The starting design is a 73-residue helical minibinder that rests its first and third helices against a phage tail assembly protein from Xenorhabdus.

Starting design: SIEDTLVGESARFAREVLEYYRDRGLITQAQYDSLRAQVEEIVRRFERGADEYVMLGELFEVFMEAQRLALAA

Target: MEKTKVITLNKQIESNDGKEVYTEIHLREPALFEVEQFYEMDKKSNPLAAMRLLITLVSGVPETVLKKMAISDFRQCEVFLTHFLAYTPSSNGND

A model of the two together, with the target as the first chain:
Amino acid sequence: MEKTKVITLNKQIESNDGKEVYTEIHLREPALFEVEQFYEMDKKSNPLAAMRLLITLVSGVPETVLKKMAISDFRQCEVFLTHFLAYTPSSNGND
Amino acid sequence: SIEDTLVGESARFAREVLEYYRDRGLITQAQYDSLRAQVEEIVRRFERGADEYVMLGELFEVFMEAQRLALAA
């Protein structure tokens, strides 16, 4: 499993003021606390919001900018990051 | 071929997770059967020409449902 990925965007996105333009998204393996934040957001809201939060955390791209992503670009990020999200009993301490 | 696509990658992972959770008793055999059937139907629809990114979203939802069941067990 690769621990980083660069997603070249089908549609570039930019900050509301236009000062930051993104043509690619750099993703890294989430830290434990970032995975915990993902699950907390899914519980409070929904899986899409949780994945958007996770992408922000591991890419540094603000959520307001990520909301502008083409869905195809978002799904590429989702496929990569989902590999890190599987529950393991020793990690979670649950049965 | 499908194994070279994002749908193929996502489906393979979903199958692995479902098998792991069933083998660990984190989901029941009935839950496994239901979720596994959803994965296979998604793959079948993709093979028949359904949109890649719609199918990826559905696979993610199956994965998230498996997660919720495992955590509640």
């Amino acid at each position: 499993m690769e621990k980083t990925k660069v997603i070249t965007l089908n549609k570039q996105i930019e900050s509301n003021d236009g000062k930051e333009v993104y043509t690619e998204i750099h993703l890294r393996e989430p830290a434990l606390f970032e995975v915990e934040q993902f699950y907390e957001m899914d519980k409070k809201s929904n899986p899409l919001a949780a994945m958007r939060l996770l992408i922000t955390l591991v890419s540094g791209v603000p959520e307001t900018v990520l909301k502008k992503m083409a869905i195809s670009d978002f799904r590429q990020c989702e496929v990569f990051l989902t590999h890190f999200l599987a529950y393991t009993p020793s990690s979670n301490g649950n049965d | 071929s499908i194994e070279d696509t994002l749908v193929g990658e996502s489906a393979r992972f979903a199958r692995e997770v479902l098998e792991y959770y069933r083998d660990r008793g984190l989901i029941t055999q009935a839950q496994y059967d239901s979720l596994r059937a959803q994965v296979e139907e998604i793959v079948r629809r993709f093979e028949r020409g359904a949109d890649e990114y719609v199918m990826l979203g559905e696979l993610f939802e199956v994965f998230m449902e498996a997660q919720r069941l495992a955590l509640a067990a």

On the binder's third helix, Phe60, Phe63 and Met64 cover a largely nonpolar target surface that includes Phe38, Pro47, Met51 and Leu85. The binder's Tyr53 and Leu56 lie to one side, and its Gln67 and Arg68 make polar contacts on the other. The first helix contributes Glu9, Phe13 and Tyr21.

All structures and binding outcomes here come from computation, not measurement. Each trial changes the template, meaning the best binder so far.

## Trial 1

Q: What follows from changing Phe13 to Leu?

A: Predicted affinity falls sharply. Phe13 lies against the target's Thr82 and His83, and the variant cannot be placed reliably. Leucine is also hydrophobic, so the ring's size or flatness probably matters.

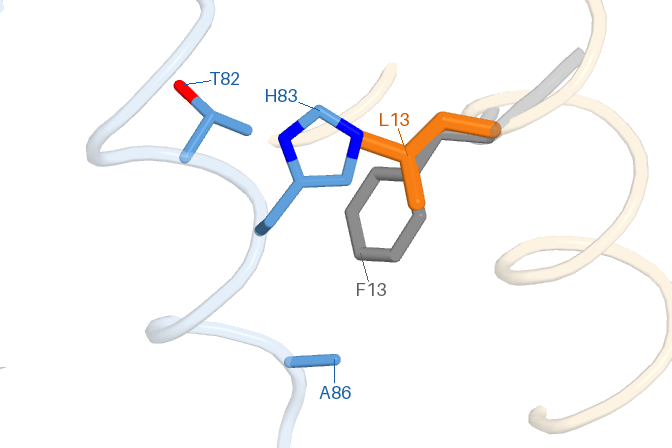
Phe13 to Leu, overlaid on the template's pose near target Thr82, His83 and Ala86, with the old side chain gray, the new orange and target residues blue. Throughout, dashed lines are the polar contacts of just the one model drawn; a bond that most other predictions lack is treated as absent in the text.

## Trial 2

Q: How do Tyr53 to His and Gln67 to Trp fare together?

A: They come out far behind in the prediction. His53 stays beside target Ser72 and Arg75. Trp67 meets target Phe38 and Tyr39 but gives up glutamine's hydrogen bonds to Tyr39 and the backbone of Leu85 and Tyr87. Binder Tyr21 and Leu71 also lose contacts with target Tyr87. The missing bonds are a plausible cause, though neither change is isolated.

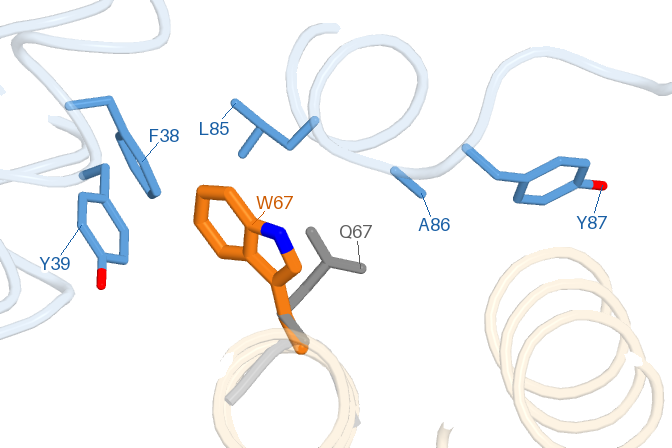
Gln67 to Trp beside target Phe38, Tyr39, Leu85 and Tyr87.

## Trial 3

Q: What about Arg24 to Phe with Phe63 to Trp?

A: The pair is far inferior by the score. Position 24 has no lasting target contact either way. Trp63 keeps phenylalanine's target partners, Thr82, Leu85 and Ala86, but binder Gln67 loses its bond to the target's Tyr87 backbone. The larger ring may disturb its neighbor, although Phe24 could contribute.

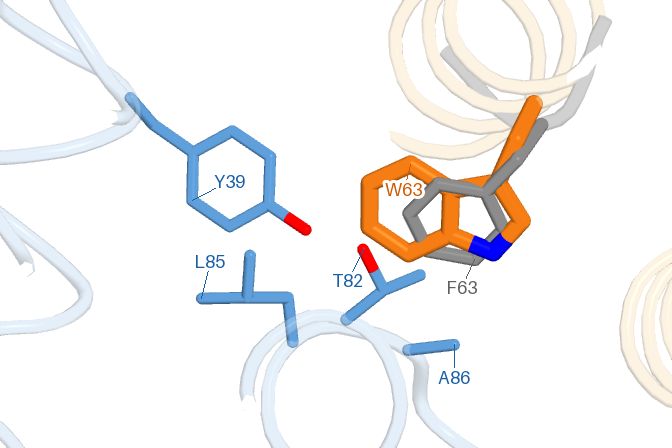
Phe63 to Trp among target Thr82, Leu85 and Ala86.

## Trial 4

Q: How does Phe63 to Leu compare with the template?

A: It is predicted to bind much more weakly. No dependable placement emerges, but leucine may be too small to cover target Thr82, Leu85 and Ala86 as phenylalanine does.

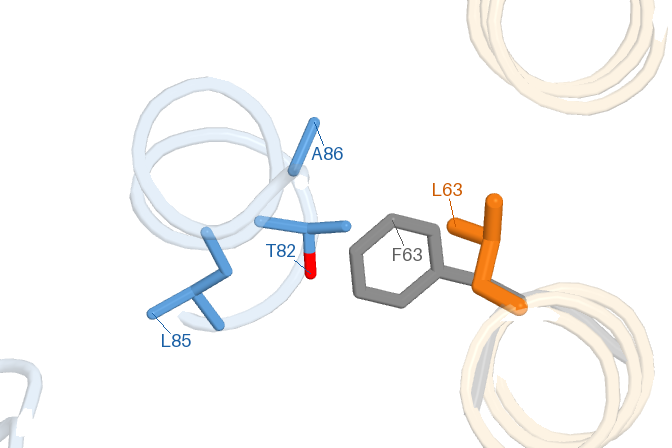
Phe63 to Leu, overlaid on the template's pose near target Thr82, Leu85 and Ala86.

## Trial 5

Q: What do Tyr20 to Arg and Arg24 to Lys do?

A: Predicted affinity rises, and this becomes the template. Tyr20 only grazes target Tyr87 and Pro89, and neither new side chain holds a target contact. Further along the first helix, Leu6 now meets target Val79, and Glu9 hydrogen-bonds to target His83. The benefit may be indirect and cannot be assigned to either change.

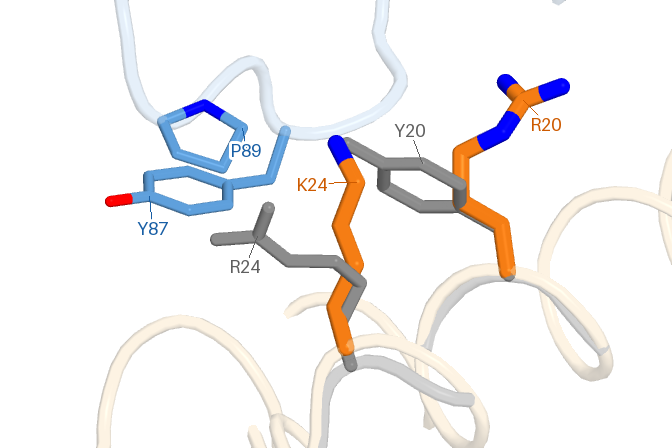
Tyr20 to Arg and Arg24 to Lys, with target Tyr87 and Pro89.

## Trial 6

Q: What is the effect of Phe60 to Met?

A: The variant lands far behind in the prediction. Phe60 nestles among target Phe38, Pro47, Met51 and Glu78, whereas methionine leaves the binding arrangement uncertain. A flexible chain probably cannot replace the ring's broad, rigid surface.

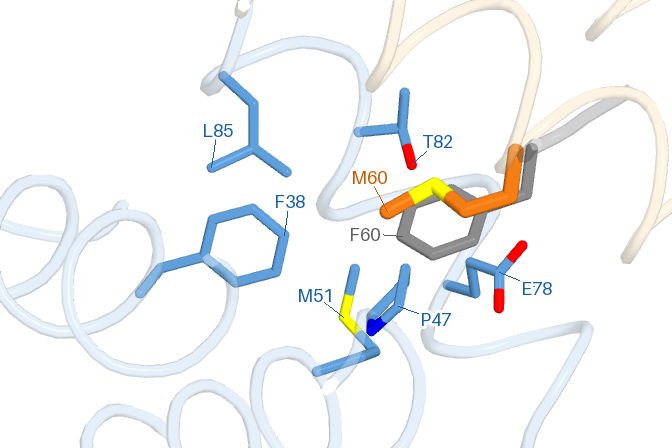
Phe60 to Met among target Phe38, Pro47, Met51 and Glu78.

## Trial 7

Q: Where does Gly57 to Asp leave the design?

A: It is predicted to bind more weakly. Gly57, on the third helix, just brushes target Arg75 and Glu78, while aspartate forms a salt bridge with Arg75. That gain does not explain the result; crowding or repulsion from Glu78 may outweigh it.

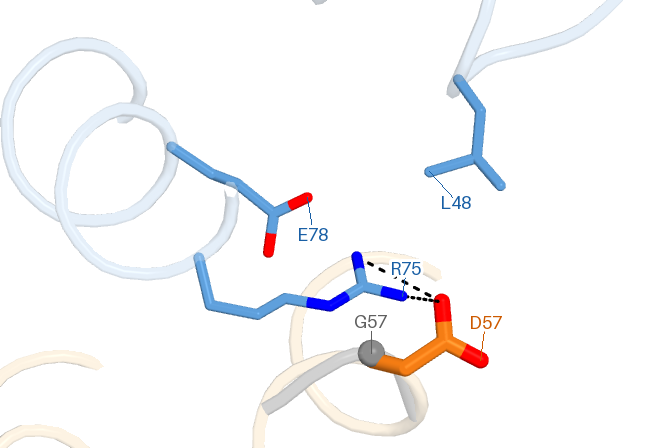
Gly57 to Asp beside target Arg75 and Glu78.

## Trial 8

Q: What happens with Phe13 to Gln and Tyr53 to Trp?

A: Predicted affinity falls steeply. The changes remove a ring from target Thr82 and His83 and enlarge one beside target Ser72 and Arg75. The variant has no trustworthy placement, and either change could be responsible.

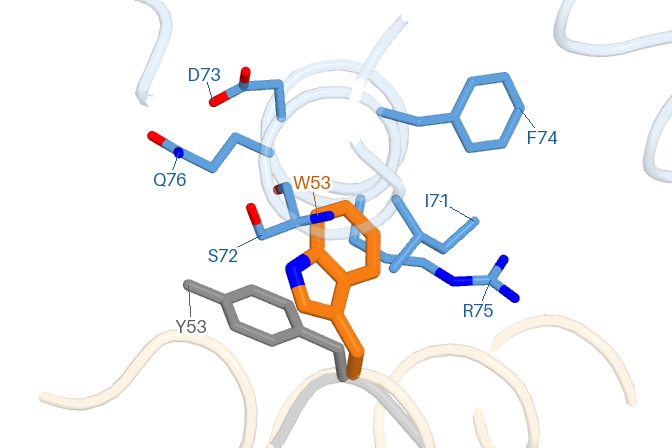
Tyr53 to Trp, overlaid on the template's pose near target Ile71, Ser72 and Arg75.

## Trial 9

Q: How does Ser10 to Trp fare alongside Gln67 to Trp?

A: This variant is much inferior by the score, and its position on the target is unresolved. Ser10, on the first helix, has no regular target contact to lose. Losing Gln67's hydrogen bonds is again a likely cost, though bulk at position 10 may also hurt.

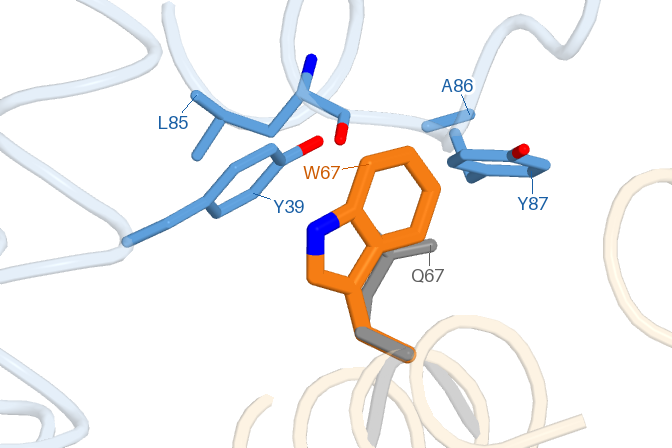
Gln67 to Trp, overlaid on the template's pose near target Tyr39, Leu85 and Tyr87.

## Trial 10

Q: What does Leu56 to Arg do?

A: It comes out far behind in the prediction. Arginine retains leucine's contacts with target Arg75 and Val79, adding a salt bridge to Glu78 and a hydrogen bond to Thr82. These contacts do not account for the drop. Perhaps partly burying a charge near Arg75 costs more than the new bonds repay.

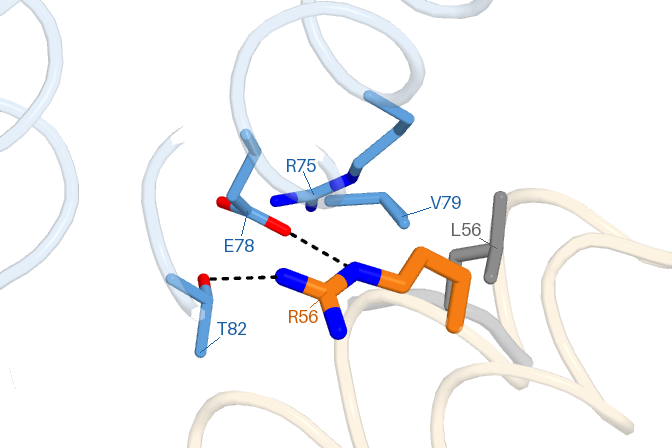
Leu56 to Arg among target Arg75, Glu78, Val79 and Thr82.

## Trial 11

Q: What results from Phe13 to Thr with Phe60 to Arg?

A: Binding is predicted to be far weaker, with no reliable arrangement. Threonine offers target Thr82 and His83 less surface, and arginine brings charge to the patch around target Phe38 and Met51. Both could plausibly harm the fit.

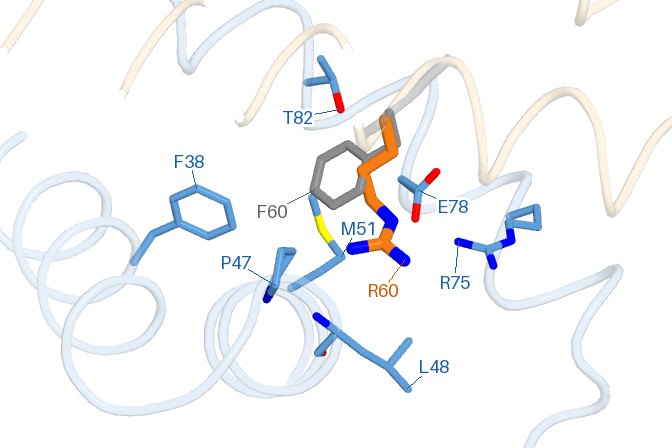
Phe60 to Arg, overlaid on the template's pose near target Phe38, Pro47, Met51 and Glu78.

## Trial 12

Q: How does Phe13 to Gln fare alone?

A: Predicted affinity falls a long way, and placement is again uncertain. This change is therefore damaging even without Trp53. Like leucine, glutamine apparently cannot replace the ring against target Thr82 and His83.

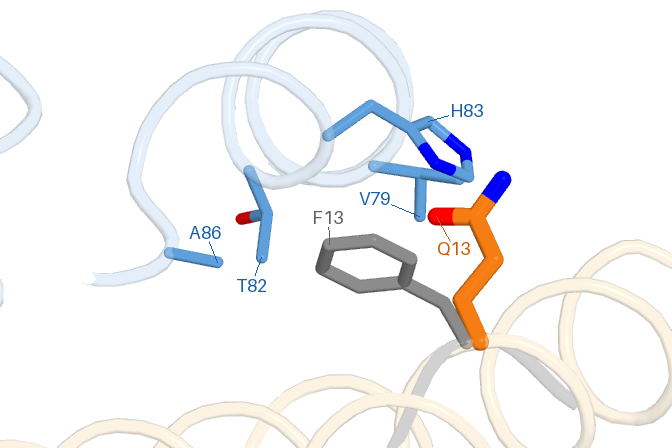
Phe13 to Gln, overlaid on the template's pose near target Thr82 and His83.

## Trial 13

Q: What about Tyr53 to Thr with Gly57 to Leu?

A: The pair is inferior by the score. Thr53 trades target Ser72 and Arg75 for Ile71, while Leu57 leans on target Arg75. Binder Phe60 loses target Phe38, and binder Glu9 loses its bond to target His83. A side chain at 57 may displace the helix, consistent with trial 7, but Thr53 could share the blame.

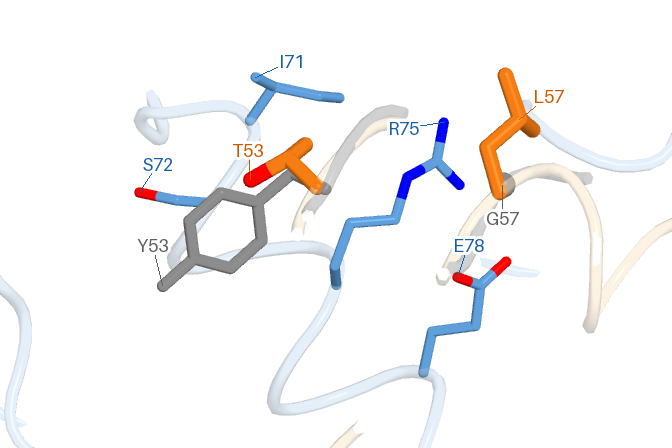
Tyr53 to Thr and Gly57 to Leu near target Ile71, Ser72, Arg75 and Glu78.

## Trial 14

Q: What follows from Tyr53 to Asn?

A: The variant is predicted to bind more tightly and becomes the template. Asparagine keeps target Ser72 and Arg75, adds Ile71, and gains a backbone-mediated hydrogen bond with Arg75. A compact residue may seat this end of the helix better. Binder Glu9 loses its bond to target His83, which suggests that bond is dispensable.

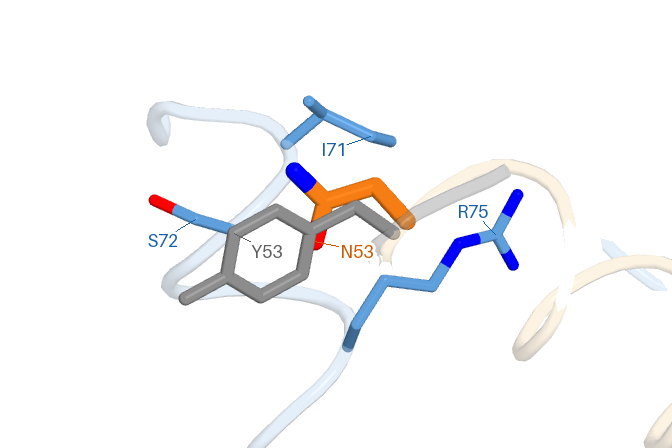
Tyr53 to Asn beside target Ile71, Ser72 and Arg75.

## Trial 15

Q: How do Tyr21 to His and Lys24 to Arg compare with the template?

A: They come out ahead in the prediction, and both are kept. His21 gives up tyrosine's packing and hydrogen bond with target Tyr87 and only skims Thr88. Arg24 loses lysine's faint touch on target Pro89. Meanwhile, binder Met64 and Leu71 gain target Tyr39, and Leu71 also reaches Pro89. Better third-helix packing may explain the gain, though neither change is tested alone.

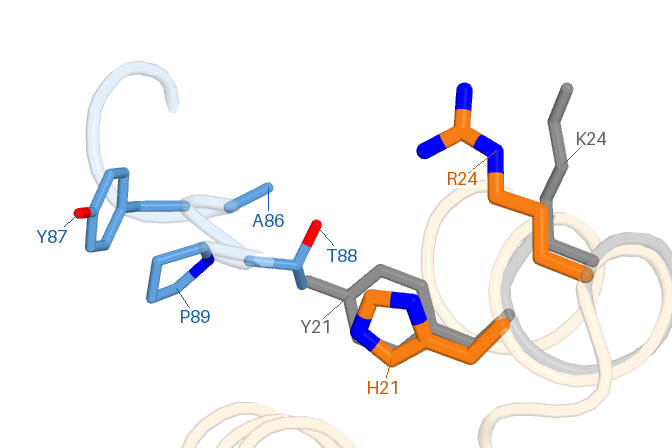
Tyr21 to His and Lys24 to Arg near target Tyr87, Thr88 and Pro89.

## Trial 16

Q: What do Phe60 to Ile and Arg68 to Lys do?

A: Predicted affinity falls greatly. Ile60 touches target Glu78 and Thr82 but no longer reaches Phe38, Pro47 or Met51, and Lys68 loses arginine's salt bridge to target Asp42. Both replacements are shorter, and either loss may matter.

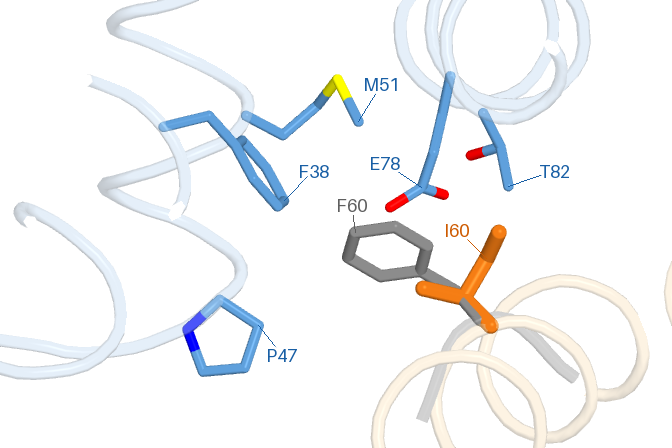
Phe60 to Ile with target Phe38, Pro47, Met51, Glu78 and Thr82.

## The best design

The variant from trial 15 is best overall, far ahead of the start in the prediction. It carries Tyr20 to Arg, Tyr21 to His and Tyr53 to Asn, with position 24 back to arginine.

Final design: SIEDTLVGESARFAREVLERHRDRGLITQAQYDSLRAQVEEIVRRFERGADENVMLGELFEVFMEAQRLALAA

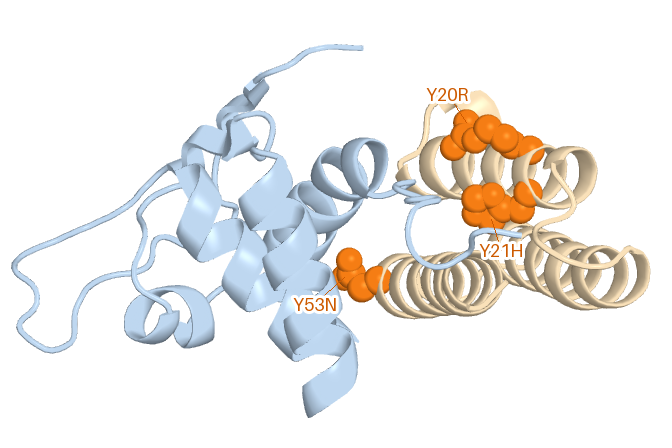
The whole final complex, with the target pale blue, the binder pale orange and side chains that differ from the start as orange spheres.

## What this target wants

The predictions favor phenylalanine at binder positions 13, 60 and 63, covering the target's Thr82 and His83, its Phe38, Pro47 and Met51 patch, and its Leu85 and Ala86, respectively. Around these they prefer nonpolar Leu56, tiny Gly57 and compact, polar Asn53. The binder's Gln67 hydrogen bonds and Arg68 salt bridge appear worth keeping, though both are changed only in pairs. Its Leu6, Met64 and Leu71 add nonpolar packing but are never varied, while positions 20, 21 and 24 tolerate polar replacements.

The predictions disfavor replacing the three rings, putting tryptophan at 67, or adding charge at 56 or 57, even when a new salt bridge forms.